# Tuning a helical minibinder against a C4-type zinc ribbon protein

The starting design is a 63-residue minibinder that lays its second and third helices against a largely helical patch on the target, a C4-type zinc ribbon domain-containing protein from an unclassified Verrucomicrobiota bacterium. All structures and binding outcomes here come from computation, not experiment.

Target sequence: MSTIVNDLFALQQILARGDSAPAAKMALIQPLRERVPPAILAHFLRSLACGRRGVSLVRHGVCSECHIRVARATIHSLARPTDLHLCESCGAFLMLAPEEMPEAVPAPTPLAPAGPRRRGRPATLVVA

Starting binder: QHRRRKKRLELEEEDLDLTEEELQEAIRRAFRELDRARARGDPRETRRAFRRLIRLLLRWFSQ

Folding the sequences together gives this model.
């Protein structure tokens, strides 16, 4: 399944590569005309023309383009690729990095510390 | 030099009579120019070629 932000990310990569034939690039781009609204494409393309990324990956809660933290509600929405989100700081379309996508099925109890088990401190004062 | 090359009043720019196929060909040419600029390592030429490509894509997507 492909979403608008995935399509824009693919387009960004096509425009960045210099090693494939133009006809092949066009064949990849042509379907985007029907899947991505013209206003979205225009914003994306204009960002690229200004030297910015059109799509920015979010890793560890941070926009890769401007390095500003992304609101938690926005990150939650990025895991459901039905809506488009722009970084409030730089205007790039946000896409959750693939390694940060949540599981399709919520784990009943995460094995990670359900509570703050000494979360910040490695119990270093326990000399042993 | 009869600059009217621009001449062509309103649709005679470099996209005179550009059908869908001709616009696509212009875009393919723009990709090739961008690739050449990248291979030559010229940042100004690369940015110029990239912006031209973007302008053509904007036209193509708006049809």
């Amino acid at each position: 399944m492909s979403t608008i932000v995935n399509d824009l990310f693919a387009l960004q990569q096509i425009l960045a590569r210099g090693d494939s034939a133009p006809a092949a690039k066009m064949a990849l781009i042509q379907p985007l005309r029907e899947r991505v609204p013209p206003a979205i494409l225009a914003h994306f393309l204009r960002s690229l023309a200004c030297g910015r990324r059109g799509v920015s990956l979010v890793r560890h809660g941070v926009c890769s383009e401007c390095h500003i933290r992304v609101a938690r509600a926005t990150i939650h929405s990025l895991a459901r690729p039905t809506d488009l989100h722009l970084c409030e700081s730089c205007g790039a379309f946000l896409m959750l990095a693939p390694e940060e996508m949540p599981e399709a099925v919520p784990a009943p109890t995460p094995l990670a510390p359900a509570g703050p088990r000494r979360r910040g401190r490695p119990a270093t004062l326990v000399v042993a | 030099q009869h600059r009217r090359r621009k001449k062509r009043l309103e649709l005679e720019e470099e996209d005179l009579d550009l059908t869908e196929e001709e616009l696509q060909e212009a875009i393919r040419r723009a990709f090739r120019e961008l690739d050449r600029a990248r291979a030559r390592g010229d940042p100004r030429e690369t940015r110029r070629a990239f912006r031209r490509l973007i302008r053509l894509l904007l036209r193509w997507f708006s049809q």

On binder helix 2, Glu20 forms a salt bridge with target Arg33, Phe31 sits among target Leu15, Pro22, Lys25 and Ile29, and Arg38 hydrogen-bonds to the target backbone at residues 15 to 17. On helix 3, Ile54, Leu57, Leu58 and Phe61 surround target Leu45, while Trp60 covers target Met26, Ile29, Gln30 and Arg33.

Every substitution is in the binder. Each mutant is built on, and compared with, the best design so far, called the incumbent.

## Arg32 to His, Leu53 to Phe, Ile54 to Val, Phe61 to Met

These substitutions likely disfavor complex formation strongly. Met61 no longer reaches target Leu45 as the ring did, Val54 lets go of target Ala49, and binder Arg38 and Arg51 lose backbone hydrogen bonds. Phe53 gains a hold on target Leu15, apparently too little to compensate.

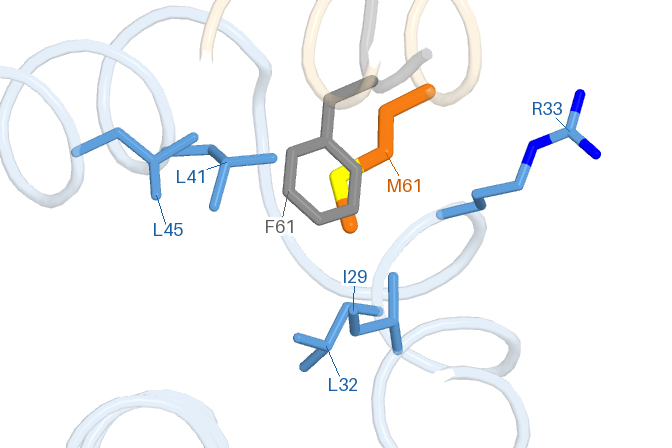
Phe61 to Met by target Ile29, Leu41 and Leu45, with the old side chain gray, the new one orange and target residues blue. Only one of the repeated predictions is pictured each time, with dashes for its possible hydrogen bonds; the text follows the consensus of the predictions, so the two can differ.

## Phe31 to Trp, Phe50 to His, Trp60 to Asp, Phe61 to Lys

What follows for predicted binding is severe impairment, with no reliable placement on the target. Binder positions 60 and 61 both covered target Ile29, and putting charges against that nonpolar surface is a plausible cause.

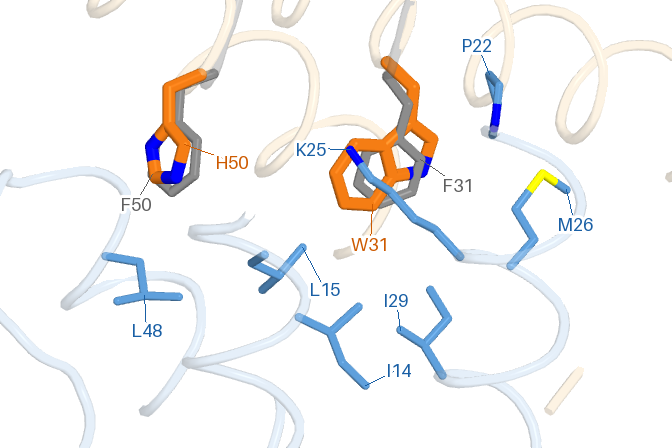
Phe31 to Trp and Phe50 to His, with target Leu15, Pro22, Ile29 and Leu48.

## Phe31 to His, Arg38 to Glu, Arg51 to Tyr, Leu57 to Phe

Per the model, binding moves far downward, and the docking becomes uncertain. Both binder arginines hydrogen-bonded to target backbone. Glutamate cannot donate such bonds to carbonyl oxygens, and His31 brings polarity into a mostly greasy site, so there are several suspects.

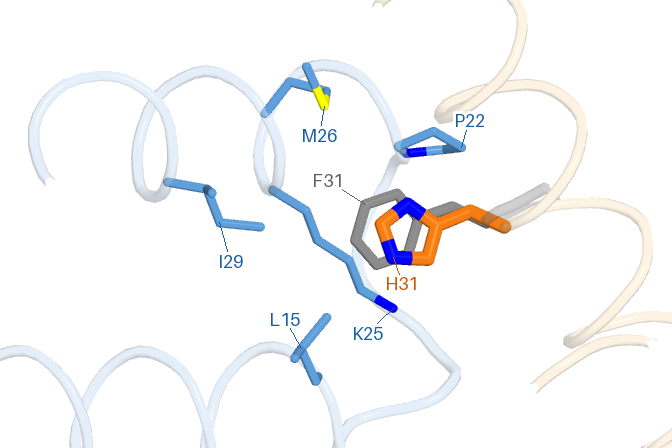
Phe31 to His, with target Leu15, Pro22, Lys25 and Ile29.

## Phe31 to Met, Ile54 to Val, Leu58 to Met, Trp60 to Tyr

This set likely favors complex formation, and all four substitutions carry forward in a new incumbent. Met58 keeps target Leu45 and trades Ala42 for Arg46. Tyr60 still covers target Met26, Gln30 and Arg33, and Val54 keeps Leu45 and Ala49.

Met31 touches less than Phe31 did, but binder Leu57 now reaches target Leu15, and Phe61 reaches target Leu32. Smaller neighbors may let these two settle in, though no single substitution can be credited.

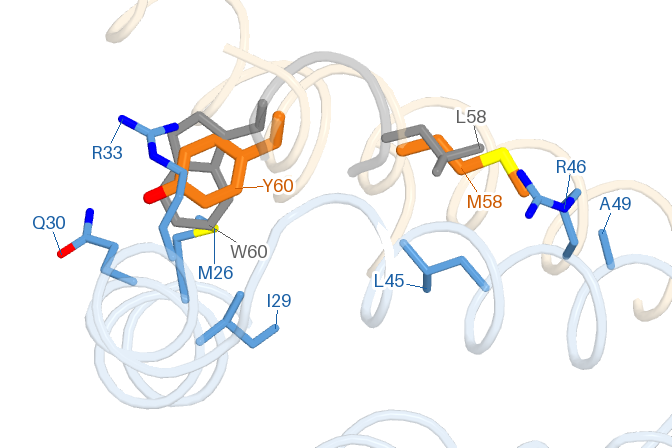
Trp60 to Tyr and Leu58 to Met, with target Met26, Arg33, Leu45 and Arg46.

## Asp35 to Glu, Arg38 to Glu, Tyr60 to Glu, Phe61 to Tyr

The predicted consequence is a major impairment, without a dependable bound arrangement. Binder Arg38's hydrogen-bond donors and Tyr60's ring both disappear. Tyr61 would also carry a hydroxyl into the pocket lined by target Ile29, Leu32, Leu41 and Leu45, where it may find no partner.

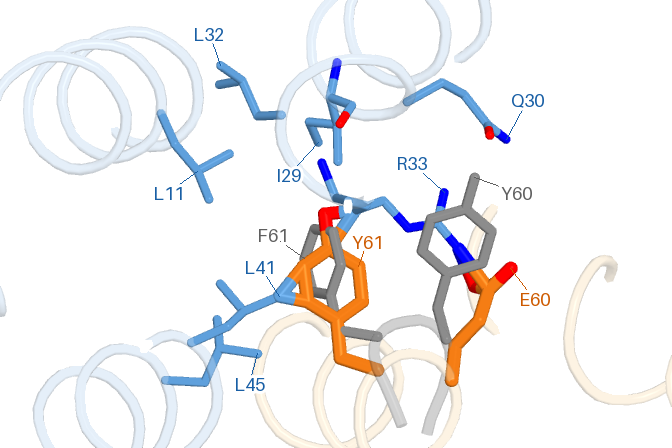
Phe61 to Tyr and Tyr60 to Glu, with target Ile29, Leu32, Arg33 and Leu45.

## Arg28 to Lys, Leu34 to Ile, Leu53 to Phe, Tyr60 to Glu

Modelled binding falls well below the incumbent's. Glu60 makes a salt bridge with target Arg33 but abandons Met26 and Gln30. Binder Leu57 loses target Leu15, which Phe53 now touches, and Phe61 loses target Leu11 and Leu32. An exposed charge pair seems a poor exchange for buried surface.

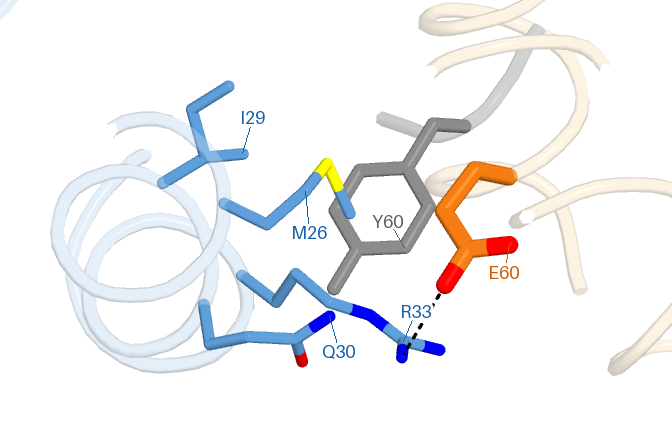
Tyr60 to Glu, with target Met26, Gln30 and Arg33.

## Arg28 to Leu, Arg51 to Gly, Leu57 to Val, Met58 to Val

This combination likely works heavily against complex formation. Val57 keeps only target Leu45, giving up Leu15 and Ile29, and Val58 makes no lasting contact. The valines look too short, and glycine may loosen the helix. Leu28 stays on target Pro22, swapping Ala23 for Met26.

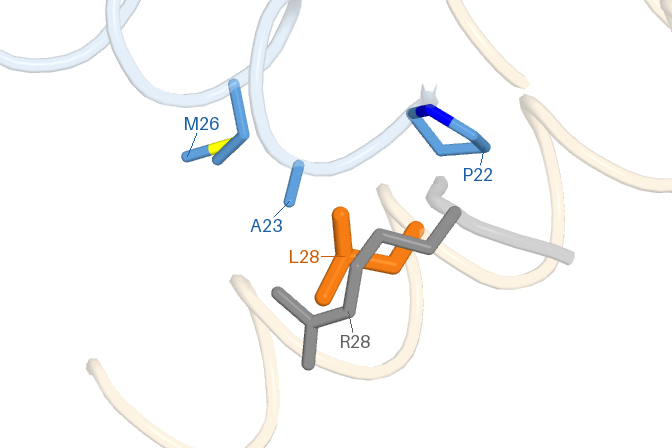
Arg28 to Leu, with target Pro22, Ala23 and Met26.

## Glu20 to Leu, Gln24 to Asn, Phe50 to Leu, Leu57 to Tyr

The result is a large predicted impairment, and the model settles on no trustworthy complex. Leu20 cannot form the salt bridge with target Arg33. Tyr57 may be too bulky and polar for the space between target Leu15, Ile29 and Leu45.

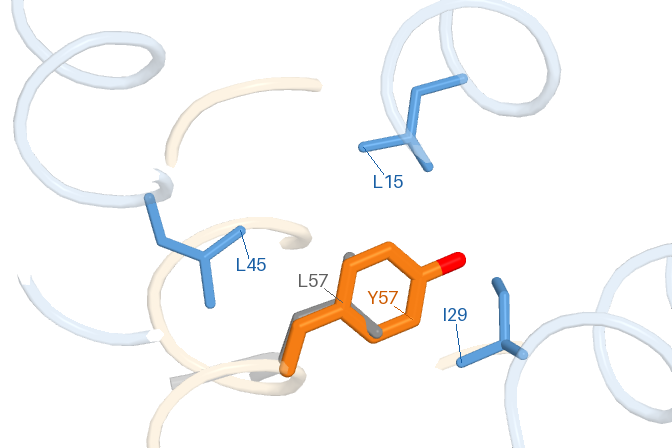
Leu57 to Tyr, overlaid on the incumbent's pose, with target Leu15, Ile29 and Leu45.

## Glu20 to Asp, Phe50 to Leu, Val54 to Ala, Leu57 to Met

Per the model, binding moves downward. Asp20 preserves the salt bridge, Ala54 keeps its partners, and Met57 even adds target Leu11, which binder Phe61 loses. Leu50 only grazes target Leu48, so thinner coverage there may contribute, but the contacts explain this one poorly.

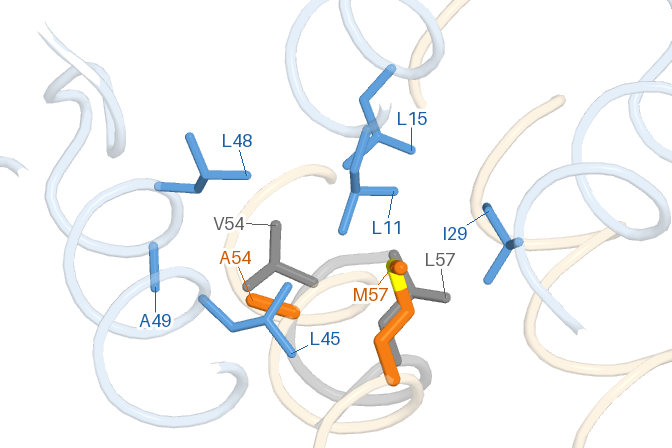
Leu57 to Met and Val54 to Ala, with target Leu11, Leu15, Leu45 and Ala49.

## Asp35 to Ala, Arg38 to Val, Phe50 to Ile, Phe61 to Trp

Complex formation is likely much less favorable. Val38 lies against target Arg17 and Gly18, but its side chain cannot replace arginine's hydrogen bonds. Trp61 keeps most of the pocket while losing target Leu11, and binder Leu57 slips off target Leu15, perhaps because the larger ring shifts the helix.

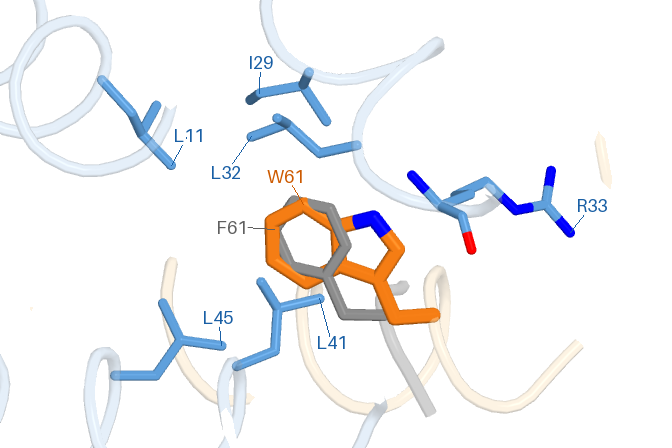
Phe61 to Trp, with target Leu11, Ile29, Leu41 and Leu45.

## Gln24 to Met, Arg28 to Met, Met31 to Phe, Tyr60 to Trp

For predicted binding there is essentially no net effect, so the incumbent stays. Phe31 regains target Leu15 and Ile29, Trp60 matches tyrosine's contacts, and Met28 matches arginine's. Met24 loses the hydrogen bond to target Gln30. Gains and losses may cancel, and the original aromatics at 31 and 60 appear acceptable.

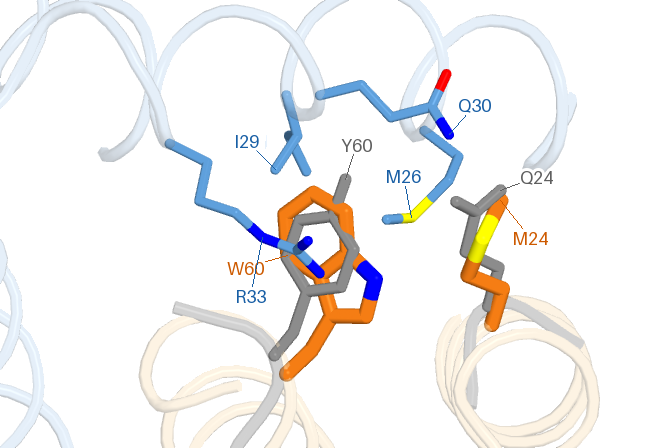
Tyr60 to Trp and Gln24 to Met, with target Met26, Gln30 and Arg33.

## Glu20 to Gln, Met31 to His, Arg38 to Asp, Tyr60 to Phe

Computed binding drops steeply. Neutral Gln20 merely brushes target Arg33, and Asp38 leaves the target backbone altogether. His31 and Phe60 keep their predecessors' contacts and add to them, which points toward the lost polar anchors as the cause.

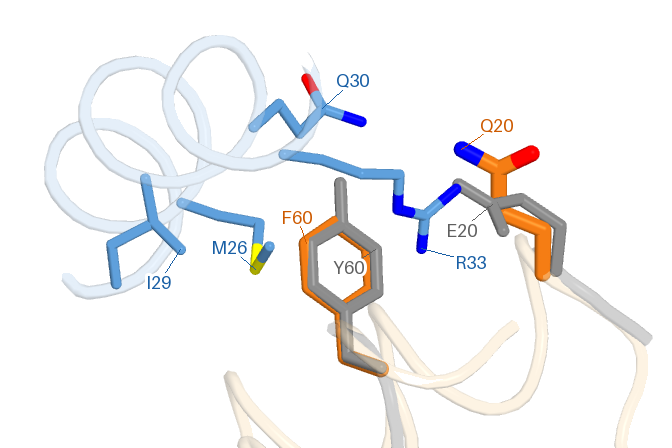
Tyr60 to Phe and Glu20 to Gln, with target Met26, Ile29 and Arg33.

## Arg28 to Ser, Phe50 to Leu, Met58 to Trp, Tyr60 to Glu

These substitutions likely disfavor complex formation by a wide margin. Glu60 keeps just a hydrogen bond to target Gln30, while Ser28 and Leu50 cover less than before. Trp58 spreads onto target Pro38, Leu41 and Ala42, yet binder Leu57 loses target Leu45 and Glu20 loses its salt bridge, suggesting a disturbed fit.

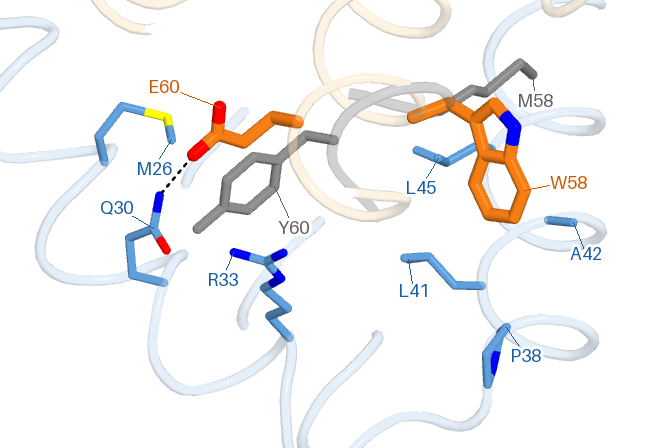
Tyr60 to Glu and Met58 to Trp, with target Gln30, Arg33, Pro38 and Leu41.

## Glu10 to Ala, Arg28 to Met, Asp35 to Ala, Arg55 to Phe

What follows for predicted binding is enhancement, and this mutant becomes the incumbent, carrying all four substitutions forward. Met28 adds target Met26 to Pro22 and Ala23. Phe55 rests on target Ala49, where arginine made no stable contact. Binder Arg38 and Arg51 also recover backbone hydrogen bonds, to target Arg17 and Ala49 respectively.

Ala10 is away from the interface and Ala35 only skims it. Extra nonpolar coverage at the edges is a reasonable explanation, although Met28 also appeared in the mutant that tied.

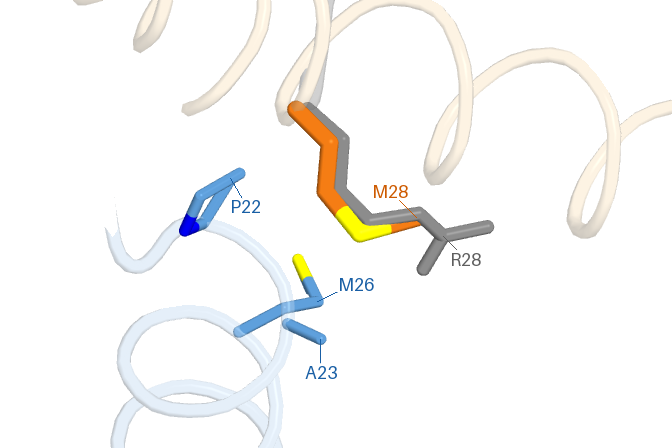
Arg28 to Met, with target Pro22, Ala23 and Met26.

## Gln24 to Trp, Ala35 to Arg, Met58 to Leu, Phe61 to Thr

Per the model, binding moves sharply downward from the new incumbent. Small, polar Thr61 loses target Ile29, Leu32 and Leu45, probably leaving the pocket underfilled. Trp24 drops the hydrogen bond to target Gln30. Arg35's new bond to target Ser20 and Leu58's added contact with target Ala42 do not rescue it.

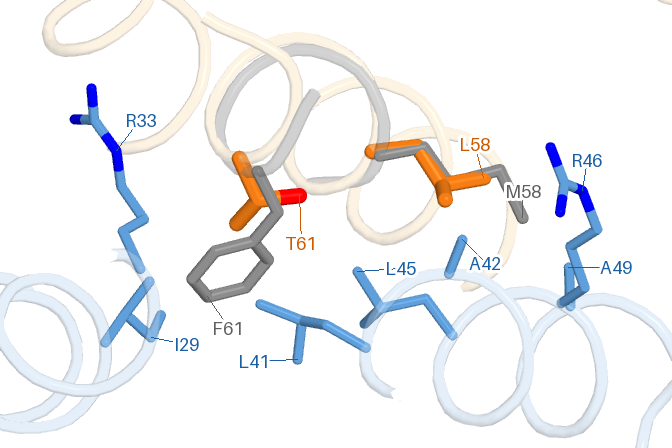
Phe61 to Thr and Met58 to Leu, with target Ile29, Leu41, Ala42 and Leu45.

## Gln24 to Tyr, Arg47 to Leu, Leu57 to Tyr, Phe61 to Thr

Complex formation is likely far less favorable, and no convincing binding mode emerges. Binder Leu57 and Phe61 shared target Ile29 and Leu45. Enlarging one, shrinking the other and giving both a hydroxyl plausibly spoils that core.

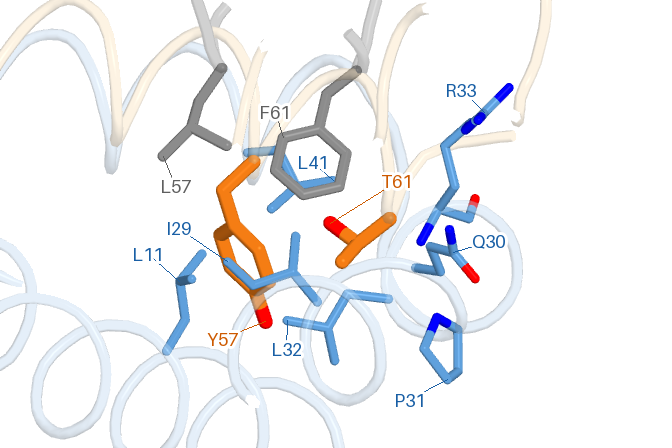
Leu57 to Tyr and Phe61 to Thr, overlaid on the incumbent's pose, with target Leu11, Ile29, Leu32 and Leu41.

## Met28 to His, Arg47 to Tyr, Met58 to Ala, Gln63 to Asp

Here the model predicts impairment. His28 loses target Ala23, Ala58 hardly reaches target Leu45, and binder Gln24 comes away from target Met26 and Gln30. Positions 47 and 63 remain marginal, so losing the methionines' reach seems the likelier cause.

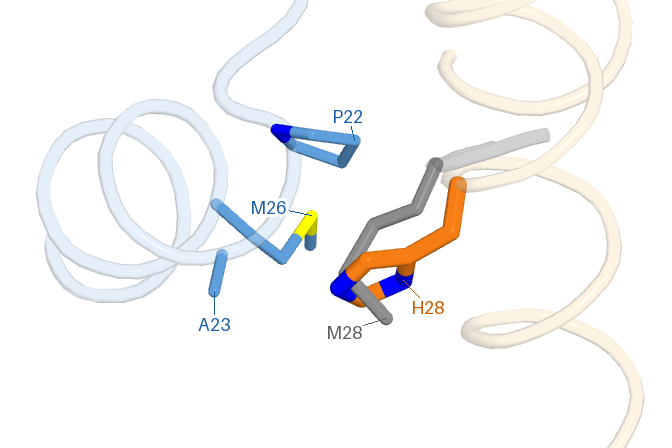
Met28 to His, with target Pro22, Ala23 and Met26.

## Met28 to Ile, Phe55 to Tyr, Met58 to Ile, Tyr60 to Leu

Modelled binding moves downward. Tyr55 keeps target Ala49, but the other substitutions all shrink the footprint: Ile28 retains only target Pro22, Ile58 only Leu45, and Leu60 only Arg33, without the hydrogen bond. Hydrophobicity alone seems insufficient without the right length and shape.

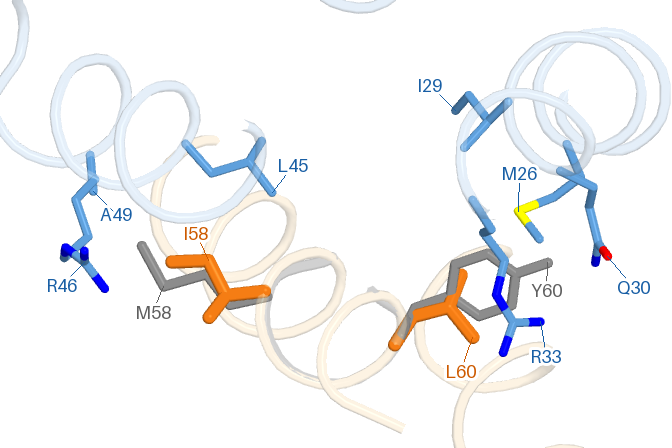
Tyr60 to Leu and Met58 to Ile, with target Met26, Arg33, Leu45 and Arg46.

## Glu20 to Leu, Leu53 to Ala, Val54 to Ala, Tyr60 to Trp

This set likely disfavors complex formation strongly. Leu20 forfeits the salt bridge, Ala53 leaves target Leu15, and Ala54 leaves target Leu45. Trp60 covers the same residues as tyrosine and was tolerated earlier, so the other three are more suspect.

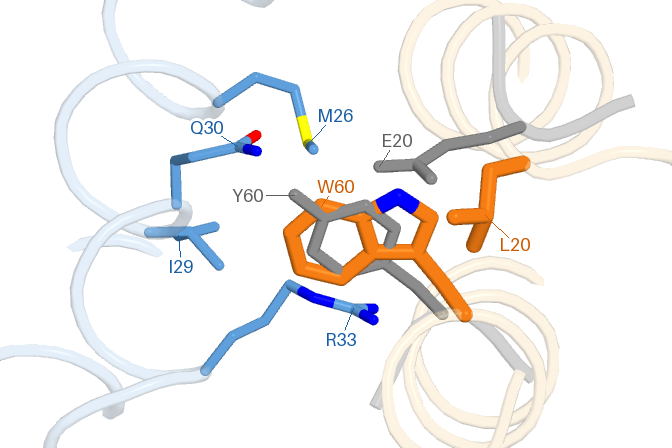
Tyr60 to Trp and Glu20 to Leu, with target Met26, Gln30 and Arg33.

## The resulting design

The best design overall comes from adding Ala10, Met28, Ala35 and Phe55 to the earlier Met31, Val54, Met58 and Tyr60. It is predicted to bind better than the start, with a confidently modelled interface.

Final binder: QHRRRKKRLALEEEDLDLTEEELQEAIMRAMRELARARARGDPRETRRAFRRLVFLLMRYFSQ

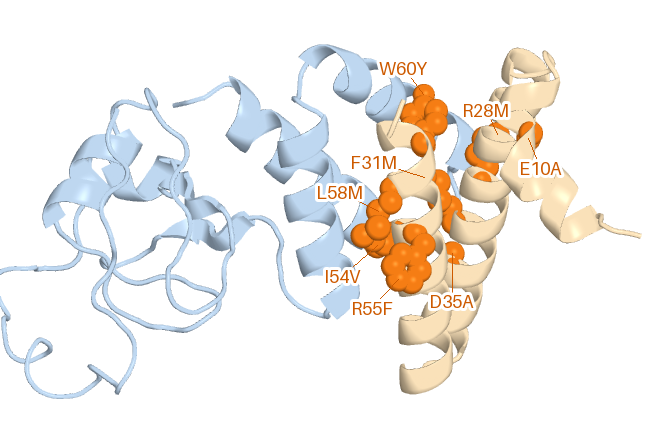
The whole final complex, target pale blue and binder pale orange, with side chains that differ from the start as orange spheres.

## What this target wants

Substitutions always came in groups, so these preferences are inferences. The predictions favor a nonpolar core on helix 3: binder Phe61 among target Ile29, Leu32, Leu41 and Leu45, with Leu57 spanning target Leu15, Ile29 and Leu45. Every mutant that replaced either fared worse, though Met57 kept its contacts. Position 60 suits Tyr or Trp across target Met26, Gln30 and Arg33.

They also favor polar anchors at both ends of helix 2: binder Glu20 paired with target Arg33, and Arg38 bonded to the target backbone around Ala16. Around the core, they favor long, flexible methionines at binder positions 28 and 58, Met or Phe at 31, Leu at 53, Val or Ile at 54, and Phe at 50 and 55, over target Leu48 and Ala49.

The predictions argue against acids at binder positions 38 and 60, uncharged residues at 20, aromatics at 57, polar side chains at 61, and shortening the residues that reach target Leu45.